# Swapping side chains on a minibinder for a putative zinc-binding protein

How does a small helical protein grip a surface crowded with charge? The site on this target, a putative zinc-binding protein from an uncultured Methanospirillum sp., mixes glutamates and basic residues with a tryptophan and a glycine-rich loop. Charged groups give up water reluctantly, so a binder that covers them must offer something in return.

Target sequence: MMAEQPLCSCAGGDASRIIFPCGGQANTGQISNRVAIQLEEEGYGKFSCTTLLISSEDLVKKAASMDAVIAIDGCDKACARKIAEMVGVPVYQHIMIPDLGVEKKTGDRSFTQEEVESIASAAWKGERILSASQKGSTCSFQGCRCTRE

Starting binder, 75 residues: NRLRRIKILLSRLERQFFRLLMKPNGTAEDMKQAFQQFVQKVRSEFSDEEVEIAKRAAKKIMEEFIALLEEKKSQ

Structure prediction before any mutation:
């Protein structure tokens, strides 16, 4: 209790996560793919094909059943997030690579492993912040409680 | 370039610590095991002087996460 317990990992550290990178042709789009692969290897979530959301009802259903949908975009067009939203899949965590200090370089796909690592770290740090901010509903124990609202 | 490699390995260890912190049953022993694996990998790639620098940084990070884990358990 729990309770006060409570308080509680309501959204859980074992949340199921699915990751949709934009995969754009510039450096930051290529980084989005590498980050998605690396996050999957680290156990953060499952890397999946973003453009398949438009043509696969099975993938849409799978994404909608996950605890968290992660979109990783390499530019301000935010294509990965927009594709998910267009098919009714809400995005829990949106990573905009240029906002994290990696400049988009049109016509240049080169990037460093340090850039990939920094975006992967931001994903893990951002999840901790997001899950902390969702506290509040004291669960259901009446006596304790875990709260969410 | 060797410093860059150490930074990469340290960032990966830190992400392992984040993962262990967020698990409902993660323990300080799990974090110590990840630290020991990090030390073994760095010893296989770097000089004794570089290993000591990396080990000191990794231990400091691990101690911060163990403290966070203990704080989480007390809530």
């Amino acid at each position: 209790m729990m309770a006060e317990q409570p308080l509680c990992s309501c959204a859980g550290g074992d949340a199921s996560r699915i990751i949709f990178p934009c995969g754009g042709q510039a450096n930051t789009g290529q980084i989005s793919n590498r980050v998605a692969i690396q996050l999957e290897e680290e156990g953060y979530g499952k890397f999946s094909c973003t453009t398949l959301l438009i043509s696969s009802e099975d993938l849409v259903k799978k994404a909608a059943s996950m605890d968290a949908v992660i979109a990783i975009d390499g530019c301000d067009k935010a294509c990965a997030r927009k594709i998910a939203e267009m098919v009714g899949v809400p995005v829990y965590q949106h990573i905009m690579i240029p906002d994290l200090g990696v400049e988009k370089k049109t016509g240049d796909r080169s990037f460093t492993q340090e850039e990939v690592e920094s975006i992967a770290s931001a994903a893990w740090k951002g999840e901790r912040i997001l899950s902390a901010s969702q506290k509040g509903s004291t669960c259901s124990f009446q006596g304790c409680r875990c709260t969410r609202e | 370039n060797r410093l860059r490699r150490i930074k990469i390995l340290l960032s990966r260890l830190e992400r392992q610590f984040f993962r262990l912190l967020m698990k409902p049953n993660g323990t300080a022993e799990d974090m110590k095991q990840a630290f020991q694996q990090f030390v073994q990998k760095v010893r296989s790639e770097f000089s004794d002087e570089e290993v000591e620098i990396a080990k000191r940084a990794a231990k400091k990070i691990m101690e911060e996460f163990i403290a966070l884990l203990e704080e989480k358990k007390s809530q």

All structures and effects here come from comparing predicted complexes, not from measurement. Each variant is built on and judged against the reference, the best design so far. Swaps are always in the binder.

## M22L

Problem: What does M22L do at the end of binder helix 1?

Solution: Computed binding goes up, and this variant becomes the reference. L22 keeps the methionine's contacts with target W124 and E127, adds G12, and forms a backbone-to-backbone hydrogen bond with G13. The binder shifts, and its S11 loses a hydrogen bond to target E117. The shorter, branched side chain may let the helix end settle nearer the target's loop.

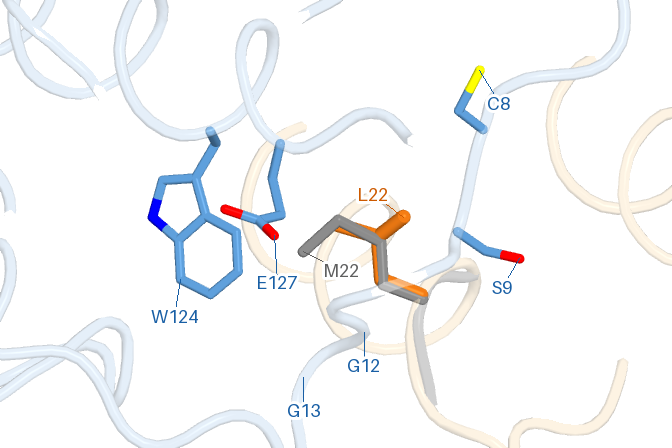
M22L near target G12, G13, W124 and E127, with the old binder laid onto the new pose, the old side chain gray, the new one orange and target residues blue. In every panel, a dashed line is a polar contact in that particular model; the text goes by what most predictions agree on, which may be fewer bonds.

## N25D

Problem: Does N25D, in the loop after helix 1, make a difference?

Solution: Computed binding is essentially unchanged, and the swap is not kept. The pose moves, but neither residue touches the target steadily, so the new charge has no evident partner.

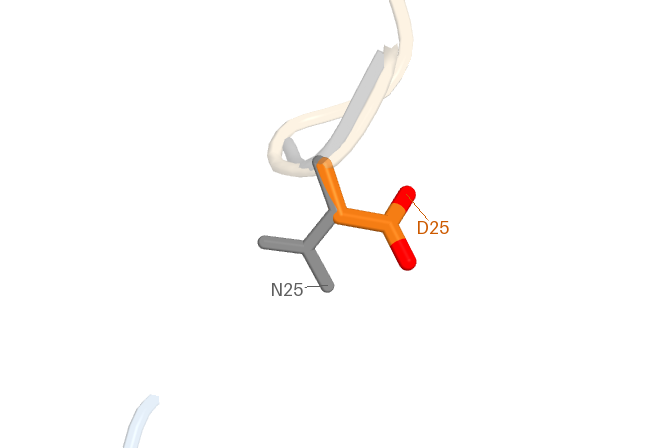
N25D, with the old binder laid onto the new pose and no target residue close enough to draw.

## K7R

Problem: What follows from K7R, early in helix 1?

Solution: The swap is computed to be neutral, and the reference stands. Although the binder shifts, the charge is preserved and neither side chain has a lasting contact with the target.

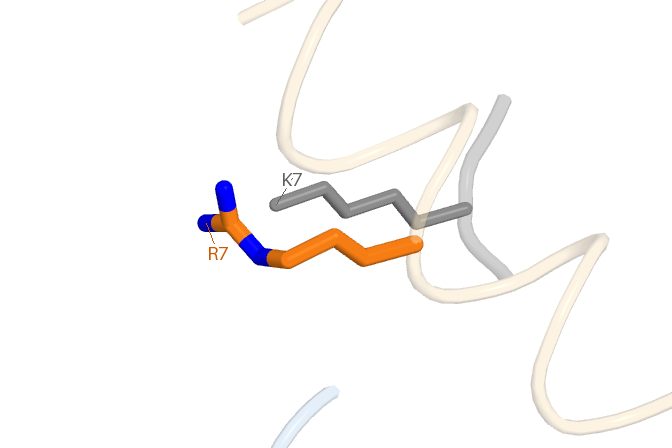
K7R, with no target residue near enough to draw.

## R19S

Problem: How does R19S, a much smaller side chain in helix 1, fare?

Solution: This variant is predicted to bind more weakly and is dropped. R19 lies against target G43 and W124 and hydrogen-bonds to the backbone of E42. In a shifted pose, serine keeps only W124, probably because it is too short to reach that backbone.

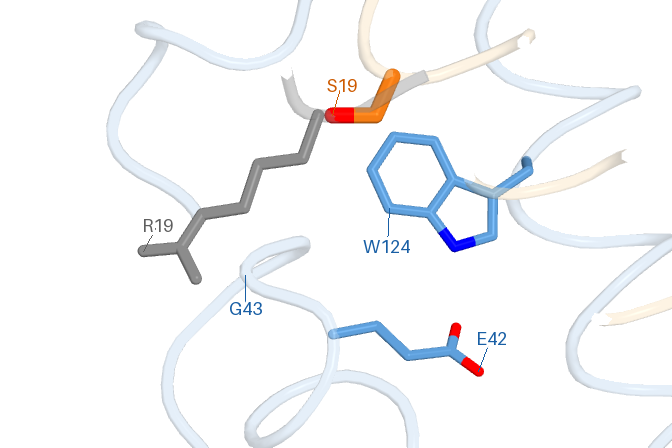
R19S with target E42, G43 and W124.

## K7R/F18Y/N25D

Problem: What happens when F18Y, in helix 1, joins the earlier swaps as K7R/F18Y/N25D?

Solution: The combination is computed to be favorable, and all three swaps enter the reference. Y18 retains the phenylalanine's contacts with target W124 and K125 and extends to R128. R7 stays out of contact, while D25 grazes target G13. As the pose shifts, binder R19 gains a salt bridge to target D14, and binder P24 leaves D14.

Tyrosine's hydroxyl plausibly suits the polar surroundings. However, F18Y is not tested alone, and swaps that are neutral separately can matter together, so the credit belongs to the set.

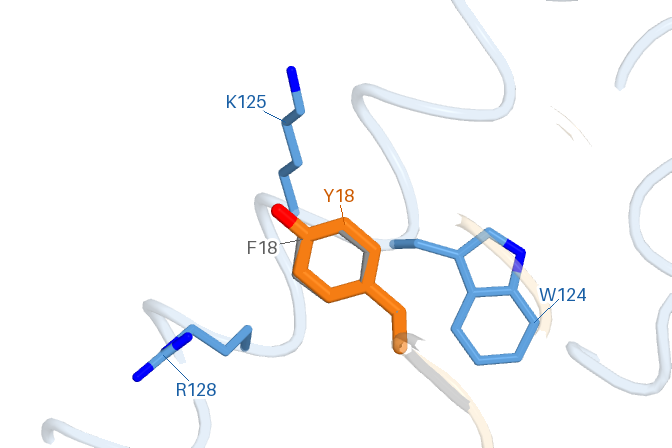
F18Y with target W124, K125 and R128, the old binder laid onto the new pose.

## K23R

Problem: Does K23R, which keeps a positive charge in the binder's loop, change anything?

Solution: The variant is predicted to bind more tightly and becomes the reference. Both residues rest against target G13 and D14, but arginine adds a salt bridge to D14. Binder D25 also gains a backbone-to-backbone hydrogen bond with target G12. Arginine's broad guanidinium group likely meets the carboxylate more readily than lysine's amine does.

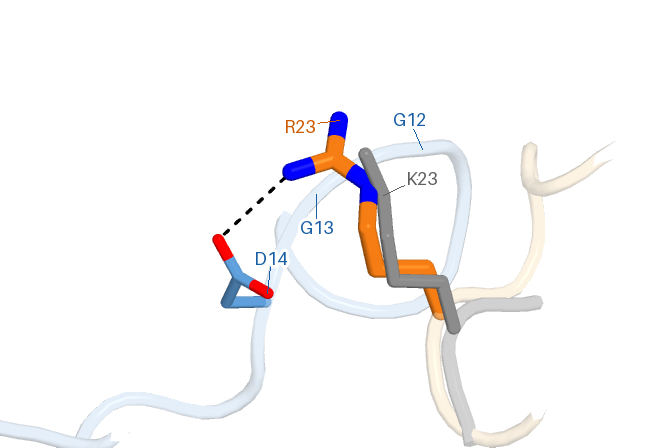
K23R with target G12, G13 and D14.

## R15I

Problem: What is the effect of R15I, a hydrophobic swap midway along helix 1?

Solution: Computed binding goes down sharply, so R15 stays. The arginine forms salt bridges with target E42 and E117, hydrogen-bonds to S121 and the E117 backbone, and lies against A120 and W124. With isoleucine, the binder cannot be placed reliably. Isoleucine can supply none of those polar bonds, which suggests that they anchor the complex.

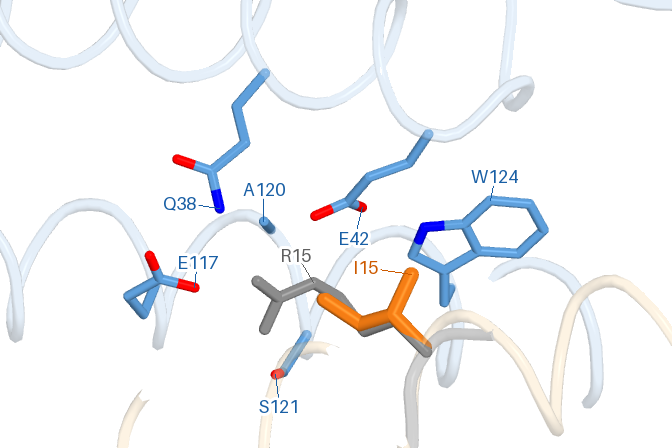
R15I laid onto the earlier design's pose, with target E42, E117, A120, S121 and W124.

## P24M

Problem: How does the binder's loop respond to P24M?

Solution: Computed binding holds about level, and proline is retained. P24 touches target C10 and G12, whereas methionine reaches C146. Binder D25 trades its hydrogen bond with target G12 for one to the G13 backbone, and binder L68 leaves target R128. The gains and losses appear to balance.

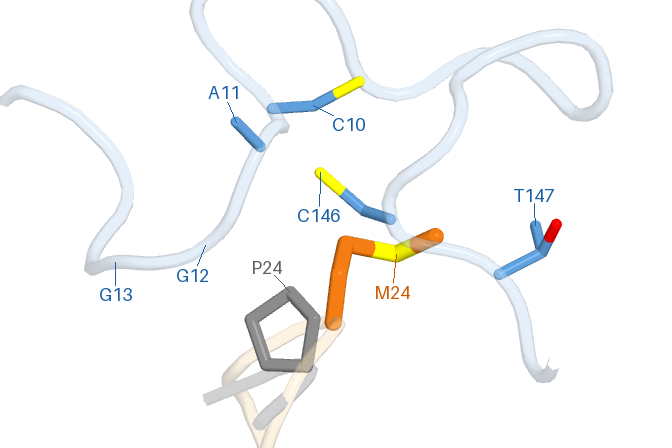
P24M with target C10, G12, G13 and C146.

## Y18Q

Problem: What comes of Y18Q, which puts an amide in place of a ring in helix 1?

Solution: The swap is computed to be strongly unfavorable and is discarded. Tyrosine spans target W124, K125 and R128, but glutamine touches only W124. Binder L21 also loses target R128, R23 loses G13, and D25 loses its hydrogen bond to G12. A broad ring seems to support this whole end of the interface in a way that a flexible amide cannot.

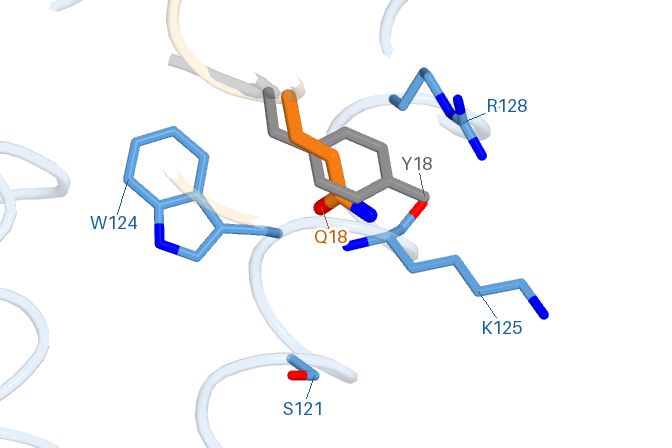
Y18Q with target S121, W124, K125 and R128.

## R12L

Problem: Where does R12L, in helix 1, leave the design?

Solution: It is predicted to bind far more weakly, and the reference is unchanged. R12 lies against target E117 and forms a salt bridge with it, while the leucine variant yields no trustworthy binding arrangement. E117 is also a partner of binder R15, but that pairing alone does not appear to suffice.

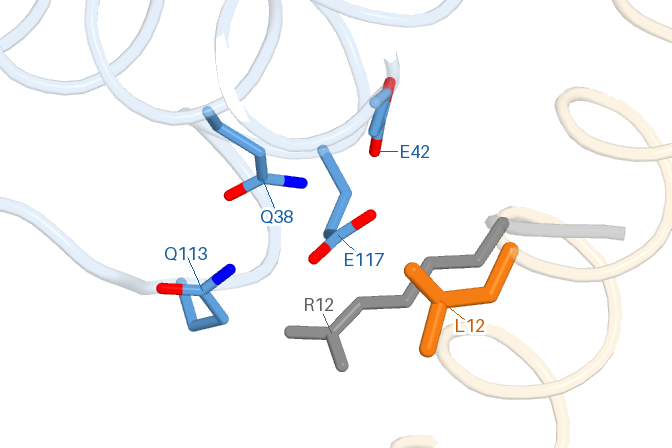
R12L with target Q38, E42, Q113 and E117.

## R4K/L20V/Q37E

Problem: What does R4K/L20V/Q37E do, with two swaps in helix 1 and one in helix 2?

Solution: Computed binding hardly moves, and none is kept. R4 only brushes target Q113 and E114, whereas K4 forms a salt bridge with E114. Positions 20 and 37 have no steady target contact before or after. Binder Y18 and L21 lose target R128, and L22 loses E127, perhaps offsetting the new bridge.

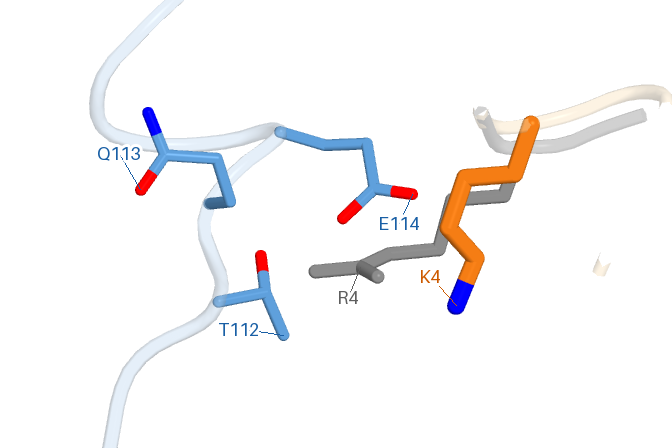
R4K from the combined variant, with target T112, Q113 and E114.

## R4K

Problem: How does R4K behave alone?

Solution: It too is computed to be neutral, so R4 remains. Lysine now rests against target E114 without a salt bridge. With or without that bridge, this edge of the interface seems to offer little.

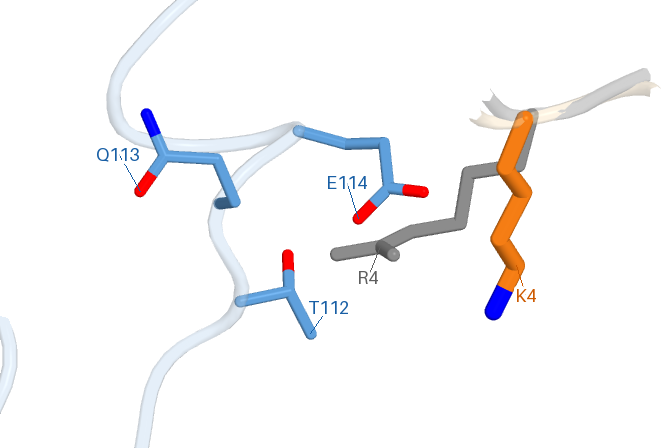
R4K alone, with target T112, Q113 and E114.

## L68D

Problem: What results from L68D, which puts a negative charge in helix 3?

Solution: The variant is predicted to bind about as tightly as the reference and is not adopted. Leucine's packing against target R128 gives way to a salt bridge with the same residue. The attraction may only just repay the lost packing and the cost of stripping water from the charges.

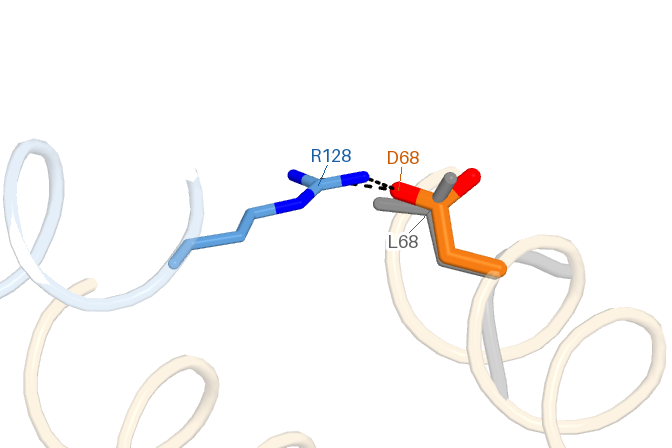
L68D with target R128.

## S11L/R23E/P24L

Problem: How does S11L/R23E/P24L fare, changing helix 1 and the loop together?

Solution: Computed binding falls steeply, and the set is dropped. S11 skims target E117 and S121, while L11 sits against E117. E23 loses the arginine's salt bridge to target D14 and only grazes G13. L24 gives up target C10 and G12 for a faint touch on D14. In the shifted pose, binder R19 also loses its D14 bridge, and L21 and L22 leave target R128.

Repulsion between E23 and D14 is a reasonable suspect, but no swap here is isolated.

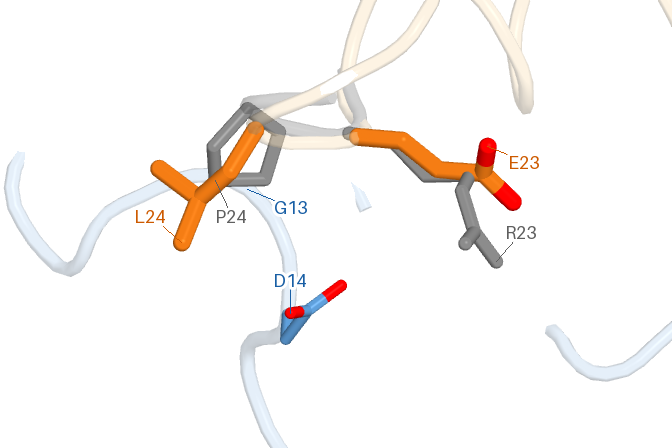
R23E and P24L with target G13 and D14, the old binder laid onto the new pose.

## R7H

Problem: Does R7H, in helix 1, alter the picture?

Solution: Computed binding stays much the same, and R7 is retained. Like lysine and arginine before it, histidine makes no steady contact with the target.

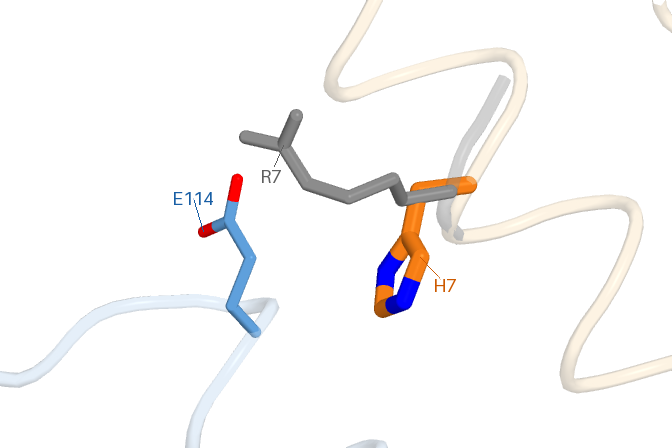
R7H with target E114.

## R19Q/L22F/P24V

Problem: What does R19Q/L22F/P24V do where helix 1 meets the loop?

Solution: The trio is computed to be highly unfavorable and is set aside. Q19 keeps target W124 but loses the D14 salt bridge and the hydrogen bond to the E42 backbone. F22 also keeps W124, exchanging E127 and R128 for target P6 and L7. V24 moves from target C10 and G12 to S9. The pose shifts, taking binder Y18 and L21 off target R128, and R23 off G13.

The loss at position 19 echoes R19S, though the bulkier F22 or the removal of proline could also contribute.

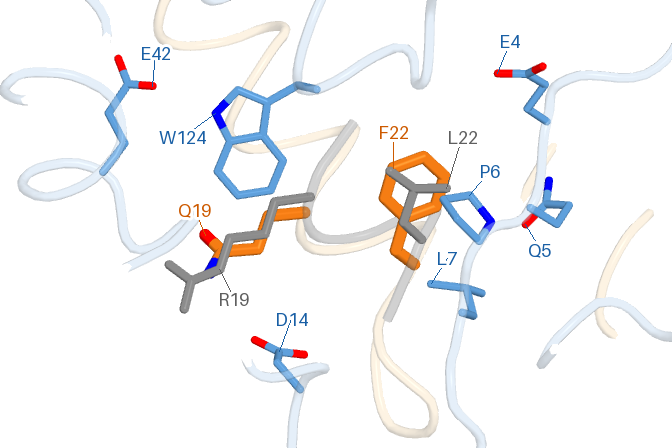
R19Q and L22F with target P6, L7, D14, E42 and W124.

## P24Y

Problem: What happens with P24Y, an aromatic side chain in the loop?

Solution: The swap is computed to make little difference, and proline stays. Tyrosine touches target P6 instead of C10 and G12. Binder Y18 and L21 lose target R128, and L22 loses E127, so those contacts seem dispensable or compensated here.

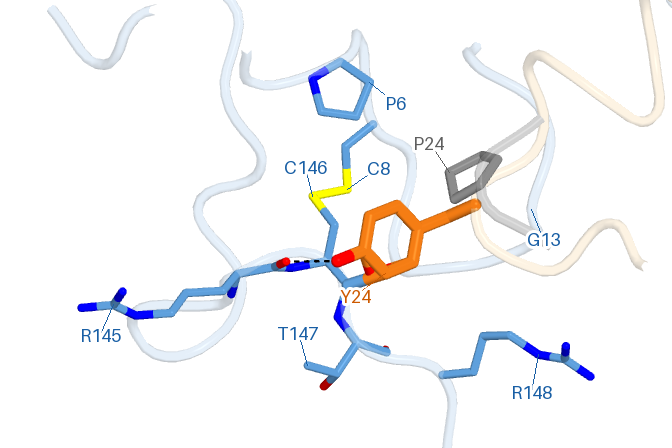
P24Y with target P6, C8, G13 and C146.

## R15Y/Y18D/L22Y

Problem: How does R15Y/Y18D/L22Y fare along helix 1?

Solution: The variant is predicted to bind much more weakly and is not kept. Its placement is too uncertain to assign new contacts. The swaps remove R15's salt bridges to target E42 and E117, take away the ring against W124 and K125, and enlarge the residue beside W124 and E127. The result agrees with R15I and Y18Q, but the cost cannot be divided among the three.

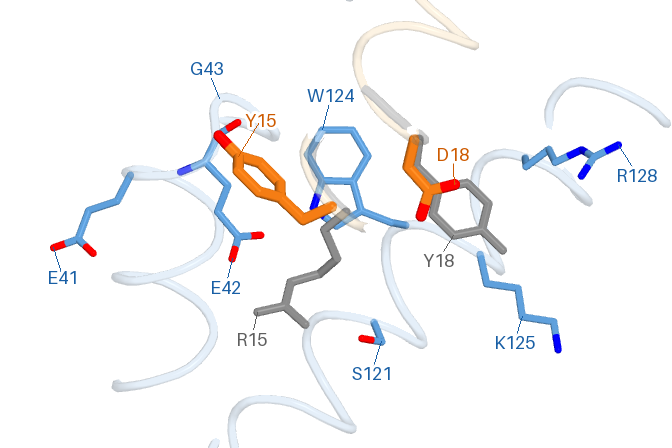
R15Y and Y18D laid onto the earlier design's pose, with target E42, S121, W124, K125 and R128.

## The resulting design

The best design carries K7R/F18Y/M22L/K23R/N25D. It is predicted to bind far more tightly than the starting binder, with a confidently modelled interface.

Final sequence: NRLRRIRILLSRLERQFYRLLLRPDGTAEDMKQAFQQFVQKVRSEFSDEEVEIAKRAAKKIMEEFIALLEEKKSQ

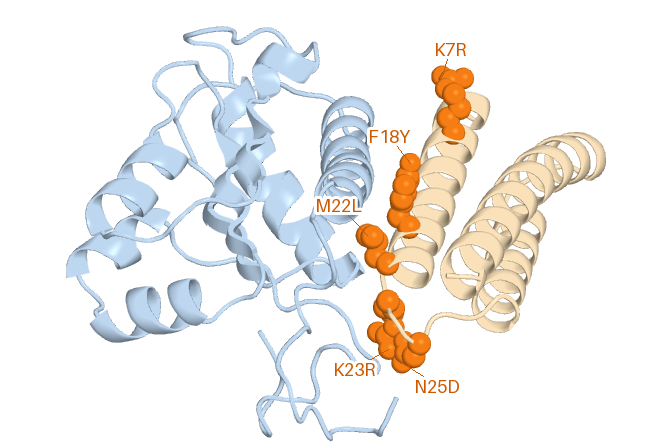
The whole final complex, with the target pale blue, the binder pale orange and side chains that differ from the start as orange spheres.

## What this target wants

The predictions favor arginines facing the target's acidic residues. Binder R12 pairs with target E117, and R15 with both E42 and E117. R19 reaches target D14 and the E42 backbone, while R23 also pairs with D14. Around target W124, they favor an aromatic ring at binder position 18, with tyrosine in the best design, and leucine over methionine at 22.

Binder positions 4, 7, 24, 25 and 68 tolerate the single swaps tried, and a new salt bridge at the margin does not guarantee a computed gain. The predictions argue against hydrophobic replacements at 12 or 15, a short side chain at 19 and loss of the ring at 18. They also caution against an acid at 23, though that evidence comes only from a combined variant.